Antibody Fv design against a Kytococcus polymerase nucleotidyl transferase domain-containing protein

This site poses a problem of mixed chemistry. On a largely helical surface of the target, acidic side chains lie among leucines and other nonpolar residues. A binder has to cover the nonpolar surface without leaving nearby carboxylates cut off from water and short of partners.

Target sequence: MLHTTPGRALARHRSELIALLARHGMTNPRVFGSVARREDVPGSDLDVLVDVTPQIDLLDLIDAAEEAEALLEVPVELVASRALRPGHEILRTAVAL

Starting Fv: VH: QVQLQQSDAELVKPGASVKISCKASGYTNTNYLMHWVKQKPEQGLEWIGYILPSYGLTKYNEKFKGKATLTADKSSSTAYMQLNSLTSEDSAVYFCKMNSLSYWGQGTTLTVSS VL: DIVMTQSQKFMSTSLGNRVSVTCKASQNVGSSLAWFQQKPGQSPKTLIYSASYRYSGVPDRFTGSGSGTDFTLTINNVQSEDLAEYFCQQYNSPPYTFGGGTKLEIK

Structure prediction before any mutation:
């Protein structure tokens, strides 16, 4: 089975992904990592940075990531922005969806 | 709080089909994976597949392709699993569960008896 | 398919003891490993996710450890309500396979 790149999968499902994340209380989605650098290849993760309220925990992120993986058919990692120190490279370089 | 209510136990004859339902309540998000799991007393748990109801996307364990068909009705927050061409090997308790790690239904016992 | 092996089908212990339930994956699953508890006549309930994180409401006497292929659920200070069957499941890649289960008896 051929794997698409995460960037191509995102392009096909962008609005659906945004809506999925919003239903989990996850806002301001941005990409980082290989997709943001346009270096993604088949097998790469789609790395997504989100803002969450204090009620959203690691299990919520795991659940949303699994739903996103089902939608996009590529591995997805979700990171909450509050888990990163101010000035972190991811915060500076992430690209809005 | 989220609850998954499954349809009642079924007693059916070999060769028949059955459709088991799983209704979600207390959860307004239509974007969730509904997984189905088979449990036989001496054989443990087997993952059957999932459906993402918002998009009608399904993924099946190869072992259950042709045996199980997963559908959903978004407006009623209900997922369904149809099992076809039933044999005694299909006798089991079937669970729905929301996402990989979250809520489990109470189970539906299927007995296939000649 | 990734085969999940729980080598002990039955374990016996006494109240207050420590027990460890093991689970081995045939392939690296990273930390995408969950533990479930199933009491007689009930549906399974999540105990541990991401190999070592306790699900909401789970007592801290339940701990998970391991990564890759070897995982352990440890129950400290075993209580009478811990009479159950314990299953591991990998959720790294479909099909999402379960271990065969370990039934804990309390003397």
């Amino acid at each position: 089975m051929l794997h698409t790149t995460p960037g191509r999968a995102l392009a096909r499902h962008r609005s659906e992904l945004i809506a999925l994340l919003a239903r989990h209380g996850m806002t301001n989605p941005r990409v980082f990592g290989s997709v943001a650098r346009r270096e993604d290849v088949p097998g790469s993760d789609l790395d997504v940075l989100v803002d969450v309220t204090p009620q959203i925990d690691l299990l919520d992120l795991i659940d949303a990531a699994e739903e996103a993986e089902a939608l996009l058919e590529v591995p997805v990692e979700l990171v909450a922005s509050r888990a990163l120190r101010p000035g972190h490279e991811i915060l500076r370089t992430a690209v809005a969806l | 709080q989220v609850q998954l209510q499954q349809s009642d136990a079924e007693l059916v004859k070999p060769g028949a089909s059955v459709k088991i339902s799983c209704k979600a309540s207390g959860y307004t998000n239509t974007n969730y994976l509904m997984h189905w799991v088979k449990q036989k007393p001496e054989q443990g748990l087997e993952w059957i597949g999932y459906i993402l109801p918002s998009y009608g996307l399904t993924k099946y364990n190869e072992k259950f392709k042709g045996k199980a068909t997963l559908t959903a009705d978004k407006s009623s927050s209900t997922a369904y699993m149809q099992l076809n061409s039933l044999t005694s090997e299909d006798s089991a308790v079937y669970f729905c569960k929301m996402n990989s790690l979250s809520y489990w239904g109470q189970g539906t016992t299927l007995t296939v008896s000649s | 398919d990734i085969v999940m092996t729980q080598s002990q089908k039955f374990m016996s212990t006494s109240l207050g003891n420590r027990v460890s339930v093991t689970c081995k994956a045939s392939q690296n699953v990273g930390s995408s490993l969950a533990w479930f508890q199933q009491k007689p006549g009930q549906s399974p309930k999540t105990l541990i996710y991401s190999a070592s994180y306790r699900y909401s409401g789970v007592p801290d006497r339940f701990t998970g450890s391991g990564s890759g292929t070897d995982f352990t659920l440890t129950i400290n200070n075993v209580q009478s309500e811990d009479l159950a069957e314990y299953f591991c499941q990998q959720y790294n890649s479909p099909p999402y396979t379960f271990g065969g289960g370990t039934k804990l008896e309390i003397k």

All structures and binding effects here come from computation, and none is a laboratory measurement. Residues are numbered sequentially along each chain, not by an antibody convention. Each mutant is compared with the parent, meaning the best design up to that point.

(1) Light-chain P94Y is classified as affinity-enhancing in the prediction. Pro94, in CDR-L3, has no stable target contact, whereas the tyrosine just reaches target Glu66 and Glu69. Light-chain Tyr96 also gains a hydrogen bond to Glu66. Meanwhile, heavy-chain Asn29, Leu52 and Ser102 lose contacts with target Arg23, Leu71 and Asp63, respectively. The benefit may come from a loop better placed against the glutamates, though such mixed changes leave the cause uncertain. This mutant becomes the parent.

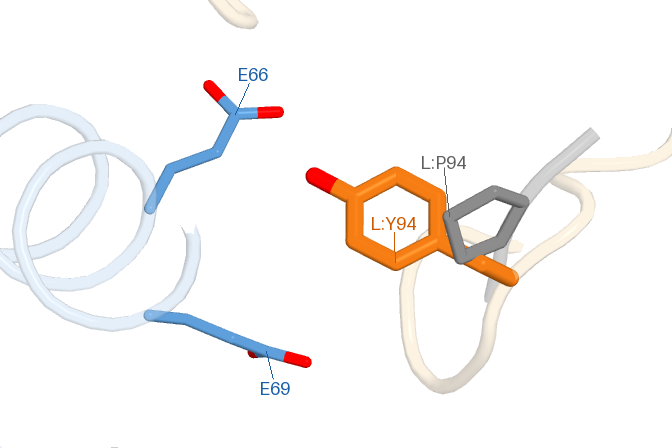
Light-chain P94Y beside target Glu66 and Glu69, with the old side chain in gray, the new one in orange and target residues in blue. Here and below, any dashes link polar atoms that lie close in one sampled model; some don't hold up in repeat predictions, and the text doesn't count them.

(2) Heavy-chain S102R is predicted to improve affinity for the target. Ser102, in CDR-H3, has no persistent contact in the parent. Arginine forms salt bridges with target Asp60 and Asp63 and packs against Leu59 and Asp63. Its long aliphatic stem and charged tip plausibly suit this junction of leucine and aspartates, outweighing the loss of a hydrogen bond from heavy-chain His35 to target Glu66. The substitution is carried forward.

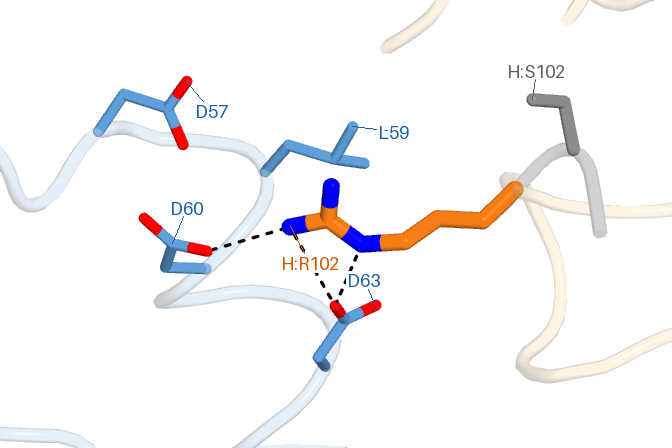
Heavy-chain S102R with target Asp57, Leu59, Asp60 and Asp63.

(3) Heavy-chain Y55F has little effect on predicted binding. Tyr55, in CDR-H2, hydrogen-bonds to target Arg23 and rests on Leu71. Phenylalanine gives up that bond but keeps Leu71 and adds packing against Glu16, while heavy-chain Leu33 picks up target Glu67. The hydroxyl seems dispensable, perhaps because packing makes up for it. The parent stands.

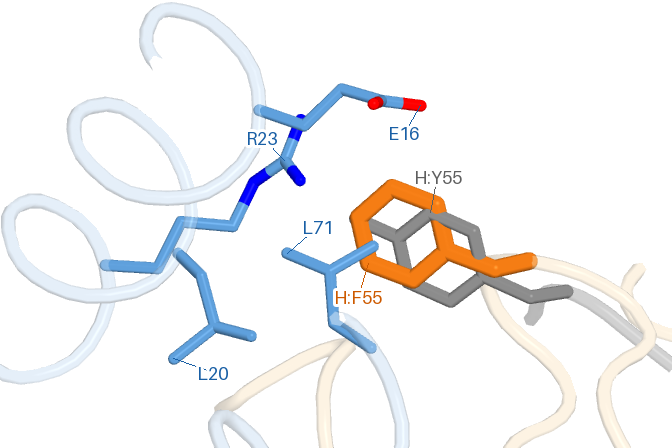
Heavy-chain Y55F with target Glu16, Leu20, Arg23 and Leu71.

(4) Light-chain Y49W is modeled next, and it appears to impair binding. Both aromatics at this framework position lie against target Leu58, Leu59 and Ile62. Elsewhere, heavy-chain Asn29 and Leu33 gain packing on target Arg23 and Glu67, and heavy-chain Tyr55 loses its bond to Arg23. The contacts offer no clear explanation, although the larger indole may fit this nonpolar patch less comfortably. Tyr49 stays.

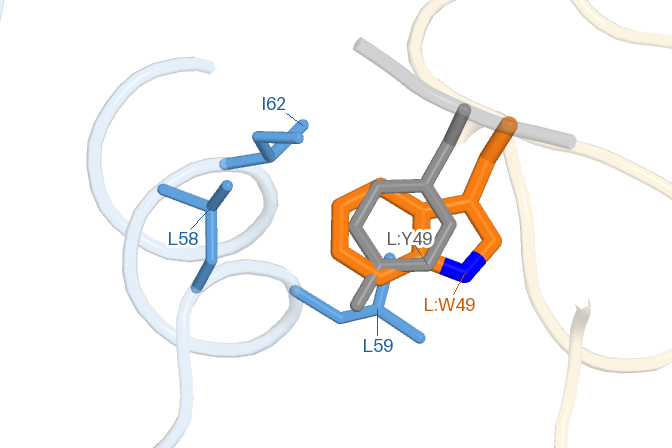
Light-chain Y49W with target Leu58, Leu59 and Ile62.

(5) With heavy-chain R102A, the binder is expected to bind far worse. Alanine makes no lasting contact, so the salt bridges to target Asp60 and Asp63 disappear along with the packing on Leu59 and Asp63. Heavy-chain Ser100 also loses a hydrogen bond to target Glu66. New contacts from heavy-chain His35 to Glu66 and Leu33 to Glu67 evidently cannot compensate. Arg102 is retained.

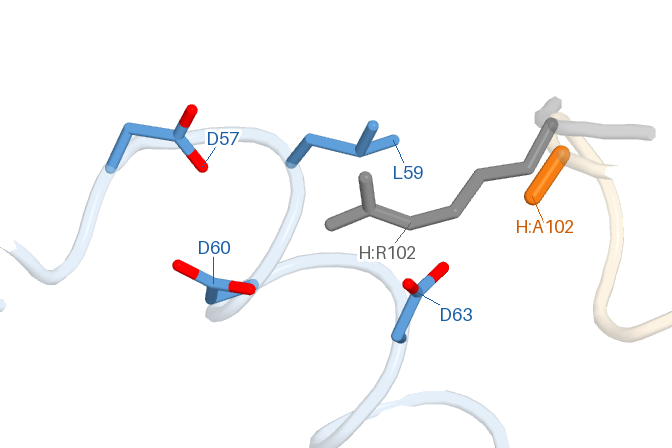
Heavy-chain R102A with target Asp57, Leu59, Asp60 and Asp63.

(6) Following heavy-chain Y50R, the Fv is predicted to bind about as strongly as before. Arginine packs on target Ala70 from CDR-H2, as tyrosine does, and forms no salt bridge. Heavy-chain Leu33 and Leu52 gain packing around target Glu67, Ala70 and Leu71, while heavy-chain Tyr55 loses its bond to Arg23. A positive charge seems to add little without an acidic partner, and the parent is unchanged.

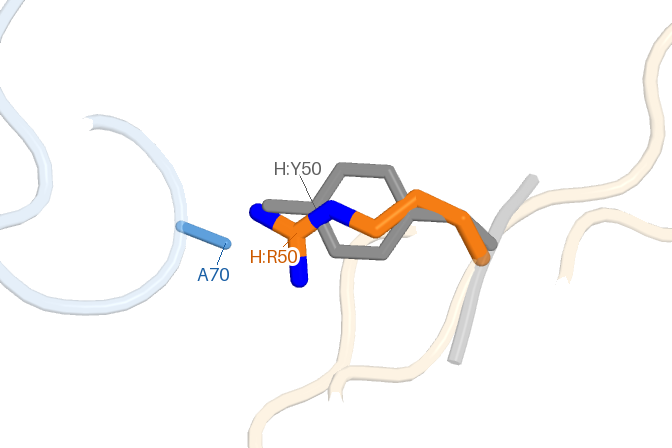
Heavy-chain Y50R with target Ala70.

(7) Heavy-chain R102I/light-chain Y96L is classified as strongly affinity-reducing in the model. Ile102 still packs on target Leu59 but cannot pair with Asp60 or Asp63. Leu96, in CDR-L3, lacks the tyrosine's hydrogen bond to target Glu66 and has no stable contact in its place. Both substitutions take polar partners away from carboxylates, a likely cause of the drop, but their shares cannot be separated. Neither is kept.

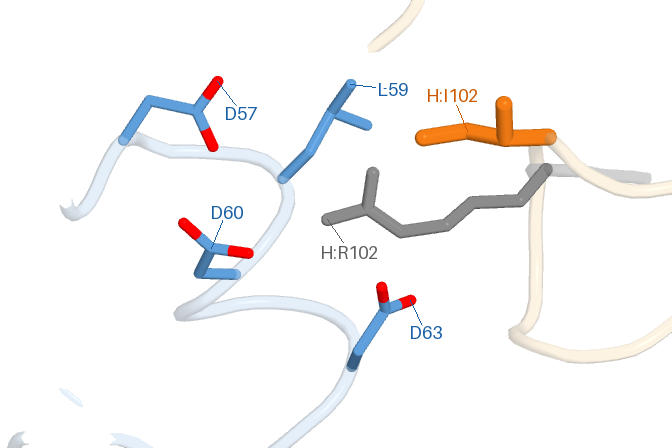
Heavy-chain R102I with target Asp57, Leu59, Asp60 and Asp63.

(8) Heavy-chain N99T leaves computed affinity essentially as it is. Asn99, in CDR-H3, packs against target Asp63, and threonine keeps that contact while adding a hydrogen bond to the same residue. Heavy-chain Leu33 gains packing on target Glu67 and Ala70. The new bond may only replace one that the aspartate otherwise makes with water. Asn99 remains.

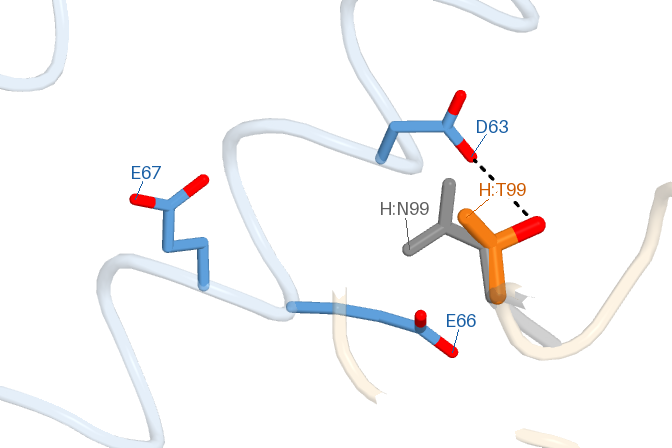
Heavy-chain N99T with target Asp63, Glu66 and Glu67.

(9) Heavy-chain L33R greatly weakens predicted binding. Leu33, in CDR-H1, sits against target Glu66 in the parent. The mutant yields no reliable bound arrangement, so its contacts cannot be described. Despite the nearby acids, there may be too little room for a long, charged side chain here. Leu33 stays.

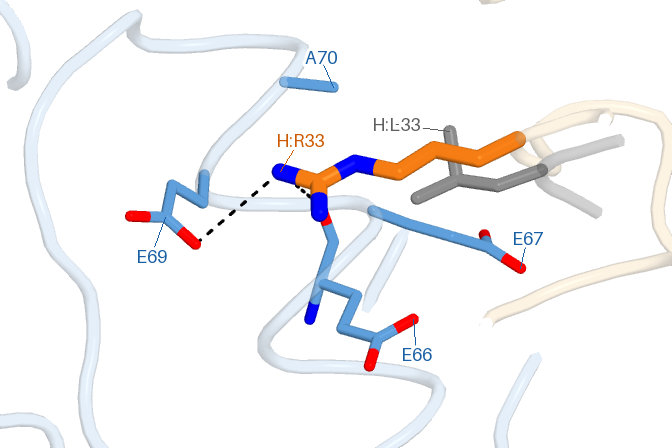
Heavy-chain L33R with target Glu66, Glu67, Glu69 and Ala70.

(10) When light-chain S50Y is modeled, binding appears largely unaffected. Ser50, in CDR-L2, only brushes target Leu58 and Ile62, while tyrosine packs on Leu58. Covering a leucine with a ring is chemically reasonable, but this position may be too peripheral for it to matter. The substitution is not adopted.

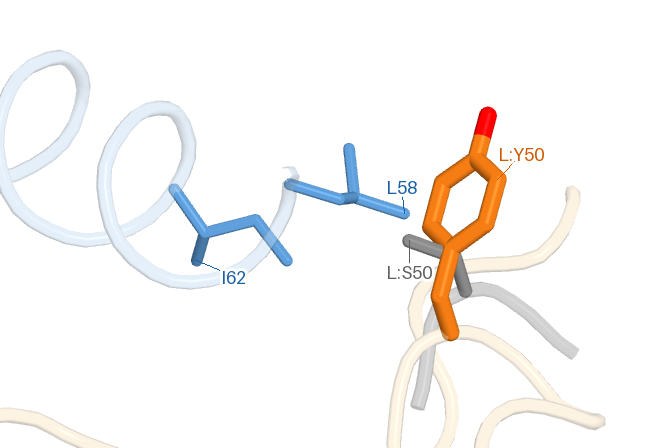
Light-chain S50Y with target Leu58 and Ile62.

(11) As for heavy-chain R102Y, the binder ends up with much worse predicted binding. Tyrosine keeps the packing on target Leu59 and loses the salt bridges to Asp60 and Asp63, although heavy-chain His35 regains its bond to Glu66. Read alongside serine, alanine and isoleucine at this position, the result suggests that bulk and leucine contact cannot replace the charge. Arg102 is kept.

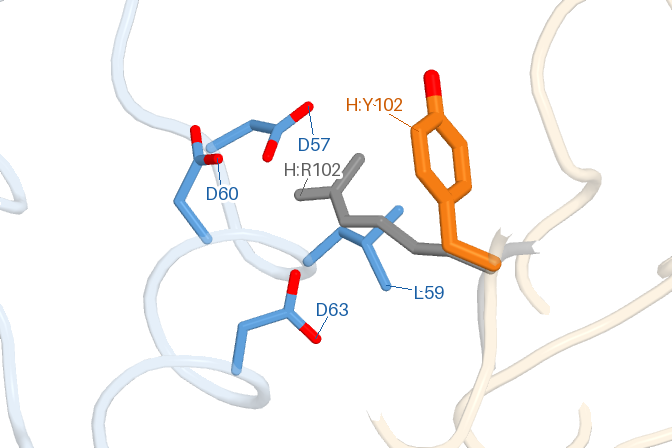
Heavy-chain R102Y with target Asp57, Leu59, Asp60 and Asp63.

(12) Following heavy-chain S100Y, the Fv is expected to bind more weakly. Ser100, in CDR-H3, hydrogen-bonds to target Glu66 through both backbone and side chain. Tyrosine does neither and only grazes the glutamate. The ring probably keeps the loop from approaching closely enough for its backbone to bond. The parent stands.

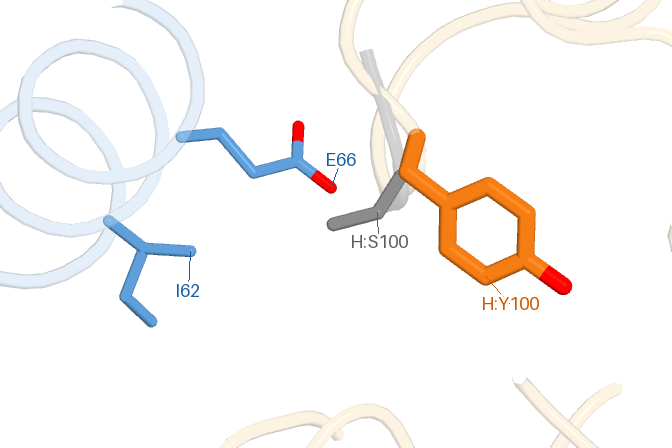
Heavy-chain S100Y with target Ile62 and Glu66.

(13) Heavy-chain N29D/Y55W is classified as affinity-neutral in the prediction. In CDR-H1, Asn29 skims target His24, and aspartate skims Arg23 without forming a salt bridge. Trp55 trades the tyrosine's bond to Arg23 for packing on target Glu16 and Leu20, while keeping Leu71. Heavy-chain Asn99 gains a hydrogen bond to target Asp63. The result is consistent with position 55 accepting various aromatics, though the substitutions could be offsetting each other. Neither is carried forward.

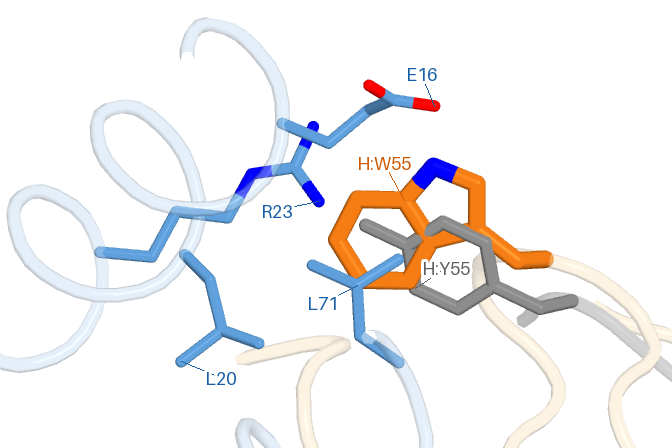
Heavy-chain Y55W with target Glu16, Leu20, Arg23 and Leu71.

(14) Heavy-chain L57H/S100A is computed to improve affinity for the target. Leu57, in CDR-H2, makes only glancing contact with target Ala70 and Leu71. Histidine hydrogen-bonds to the backbone of both and packs on Leu71 and Glu73, where the helix gives way to a loop. Such helix ends often expose carbonyls that welcome a donor. Ala100 loses the serine's side-chain bond to target Glu66 but preserves the backbone bond, suggesting that small size matters more here than the hydroxyl. Elsewhere in the heavy chain, Asn29 gains a bond to target Glu67, Asn31 shifts its packing from Arg23 to Leu20, and Leu33 gains Ala70. Heavy-chain Tyr55 loses its bond to Arg23, and Asn99 its packing on Asp63. Neither substitution is tested alone, so the credit goes to the pair, and this mutant becomes the parent.

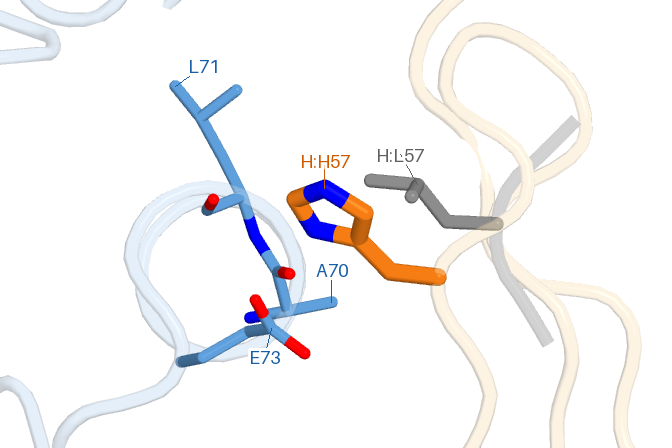
Heavy-chain L57H with target Ala70, Leu71 and Glu73.

(15) Light-chain S50E makes no appreciable difference to predicted binding. Glutamate packs on target Leu58 and Ile62, which serine only brushes. Its methylenes may supply the contact while its charge stays in water. As with tyrosine here, added packing brings no evident benefit, and Ser50 remains.

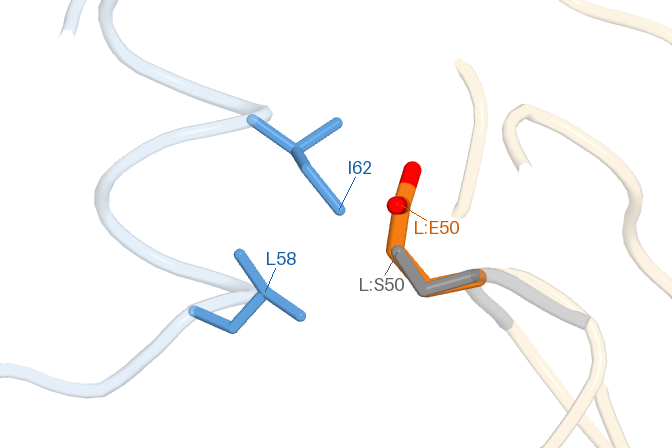
Light-chain S50E with target Leu58 and Ile62.

(16) Light-chain Y96W, once modeled, appears to leave binding about the same. In the current parent, Tyr96 has only slight contact with target Glu66. Tryptophan packs against that residue without a hydrogen bond, so the larger ring seems to be accommodated with little reward. Tyr96 stays.

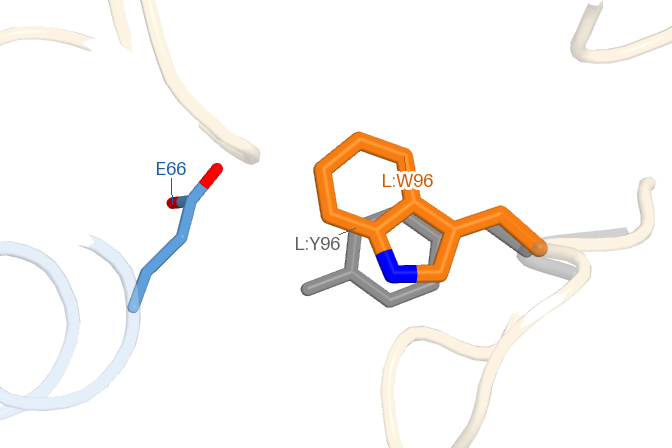
Light-chain Y96W with target Glu66.

The best design overall is mutant 14, which carries light-chain P94Y and heavy-chain L57H/S100A/S102R. It is predicted to bind far better than the starting Fv, and its interface is modeled with confidence.

Final Fv: VH: QVQLQQSDAELVKPGASVKISCKASGYTNTNYLMHWVKQKPEQGLEWIGYILPSYGHTKYNEKFKGKATLTADKSSSTAYMQLNSLTSEDSAVYFCKMNALRYWGQGTTLTVSS VL: DIVMTQSQKFMSTSLGNRVSVTCKASQNVGSSLAWFQQKPGQSPKTLIYSASYRYSGVPDRFTGSGSGTDFTLTINNVQSEDLAEYFCQQYNSYPYTFGGGTKLEIK

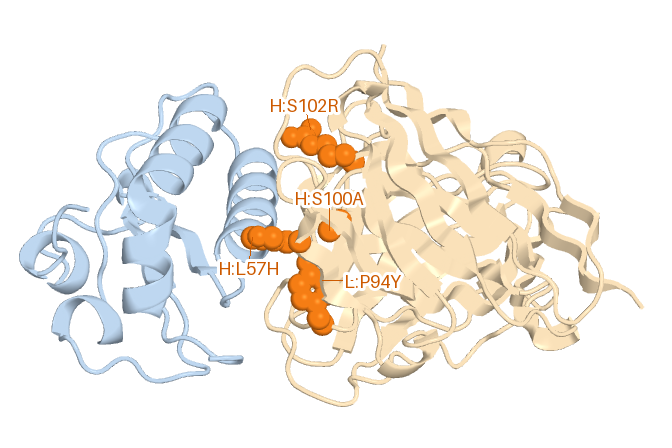
The whole final complex, with the target in pale blue, the binder in pale orange and side chains that differ from the start as orange spheres.

The predictions most clearly favor arginine at heavy-chain 102, where it pairs with target Asp60 and Asp63 and lies across Leu59. Around target Glu66, they favor a small residue at heavy-chain 100 whose backbone can bond to the acid, leucine at heavy-chain 33, and tyrosine at light-chain 94, which packs on neighboring Glu69. Heavy-chain His35, Asn29 and Asn99 supply further hydrogen bonds to target Glu66, Glu67 and Asp63 in the final model.

The nonpolar patch of target Leu58, Leu59 and Ile62 is covered by heavy-chain Leu101 and light-chain Tyr49, Tyr53, Tyr55 and Tyr91, of which only Tyr49 is tested. Near target Ala70 and Leu71, the models keep an aromatic at heavy-chain 55 and favor the backbone-bonding heavy-chain His57, at least in combination with Ala100.

The predictions argue against uncharged residues at heavy-chain 102, arginine at heavy-chain 33, a bulky ring at heavy-chain 100 and tryptophan at light-chain 49. Larger side chains at light-chain 50 and 96 offer little. On this acidic surface, added positive charge is predicted to help only where it can fit and pair with a carboxylate.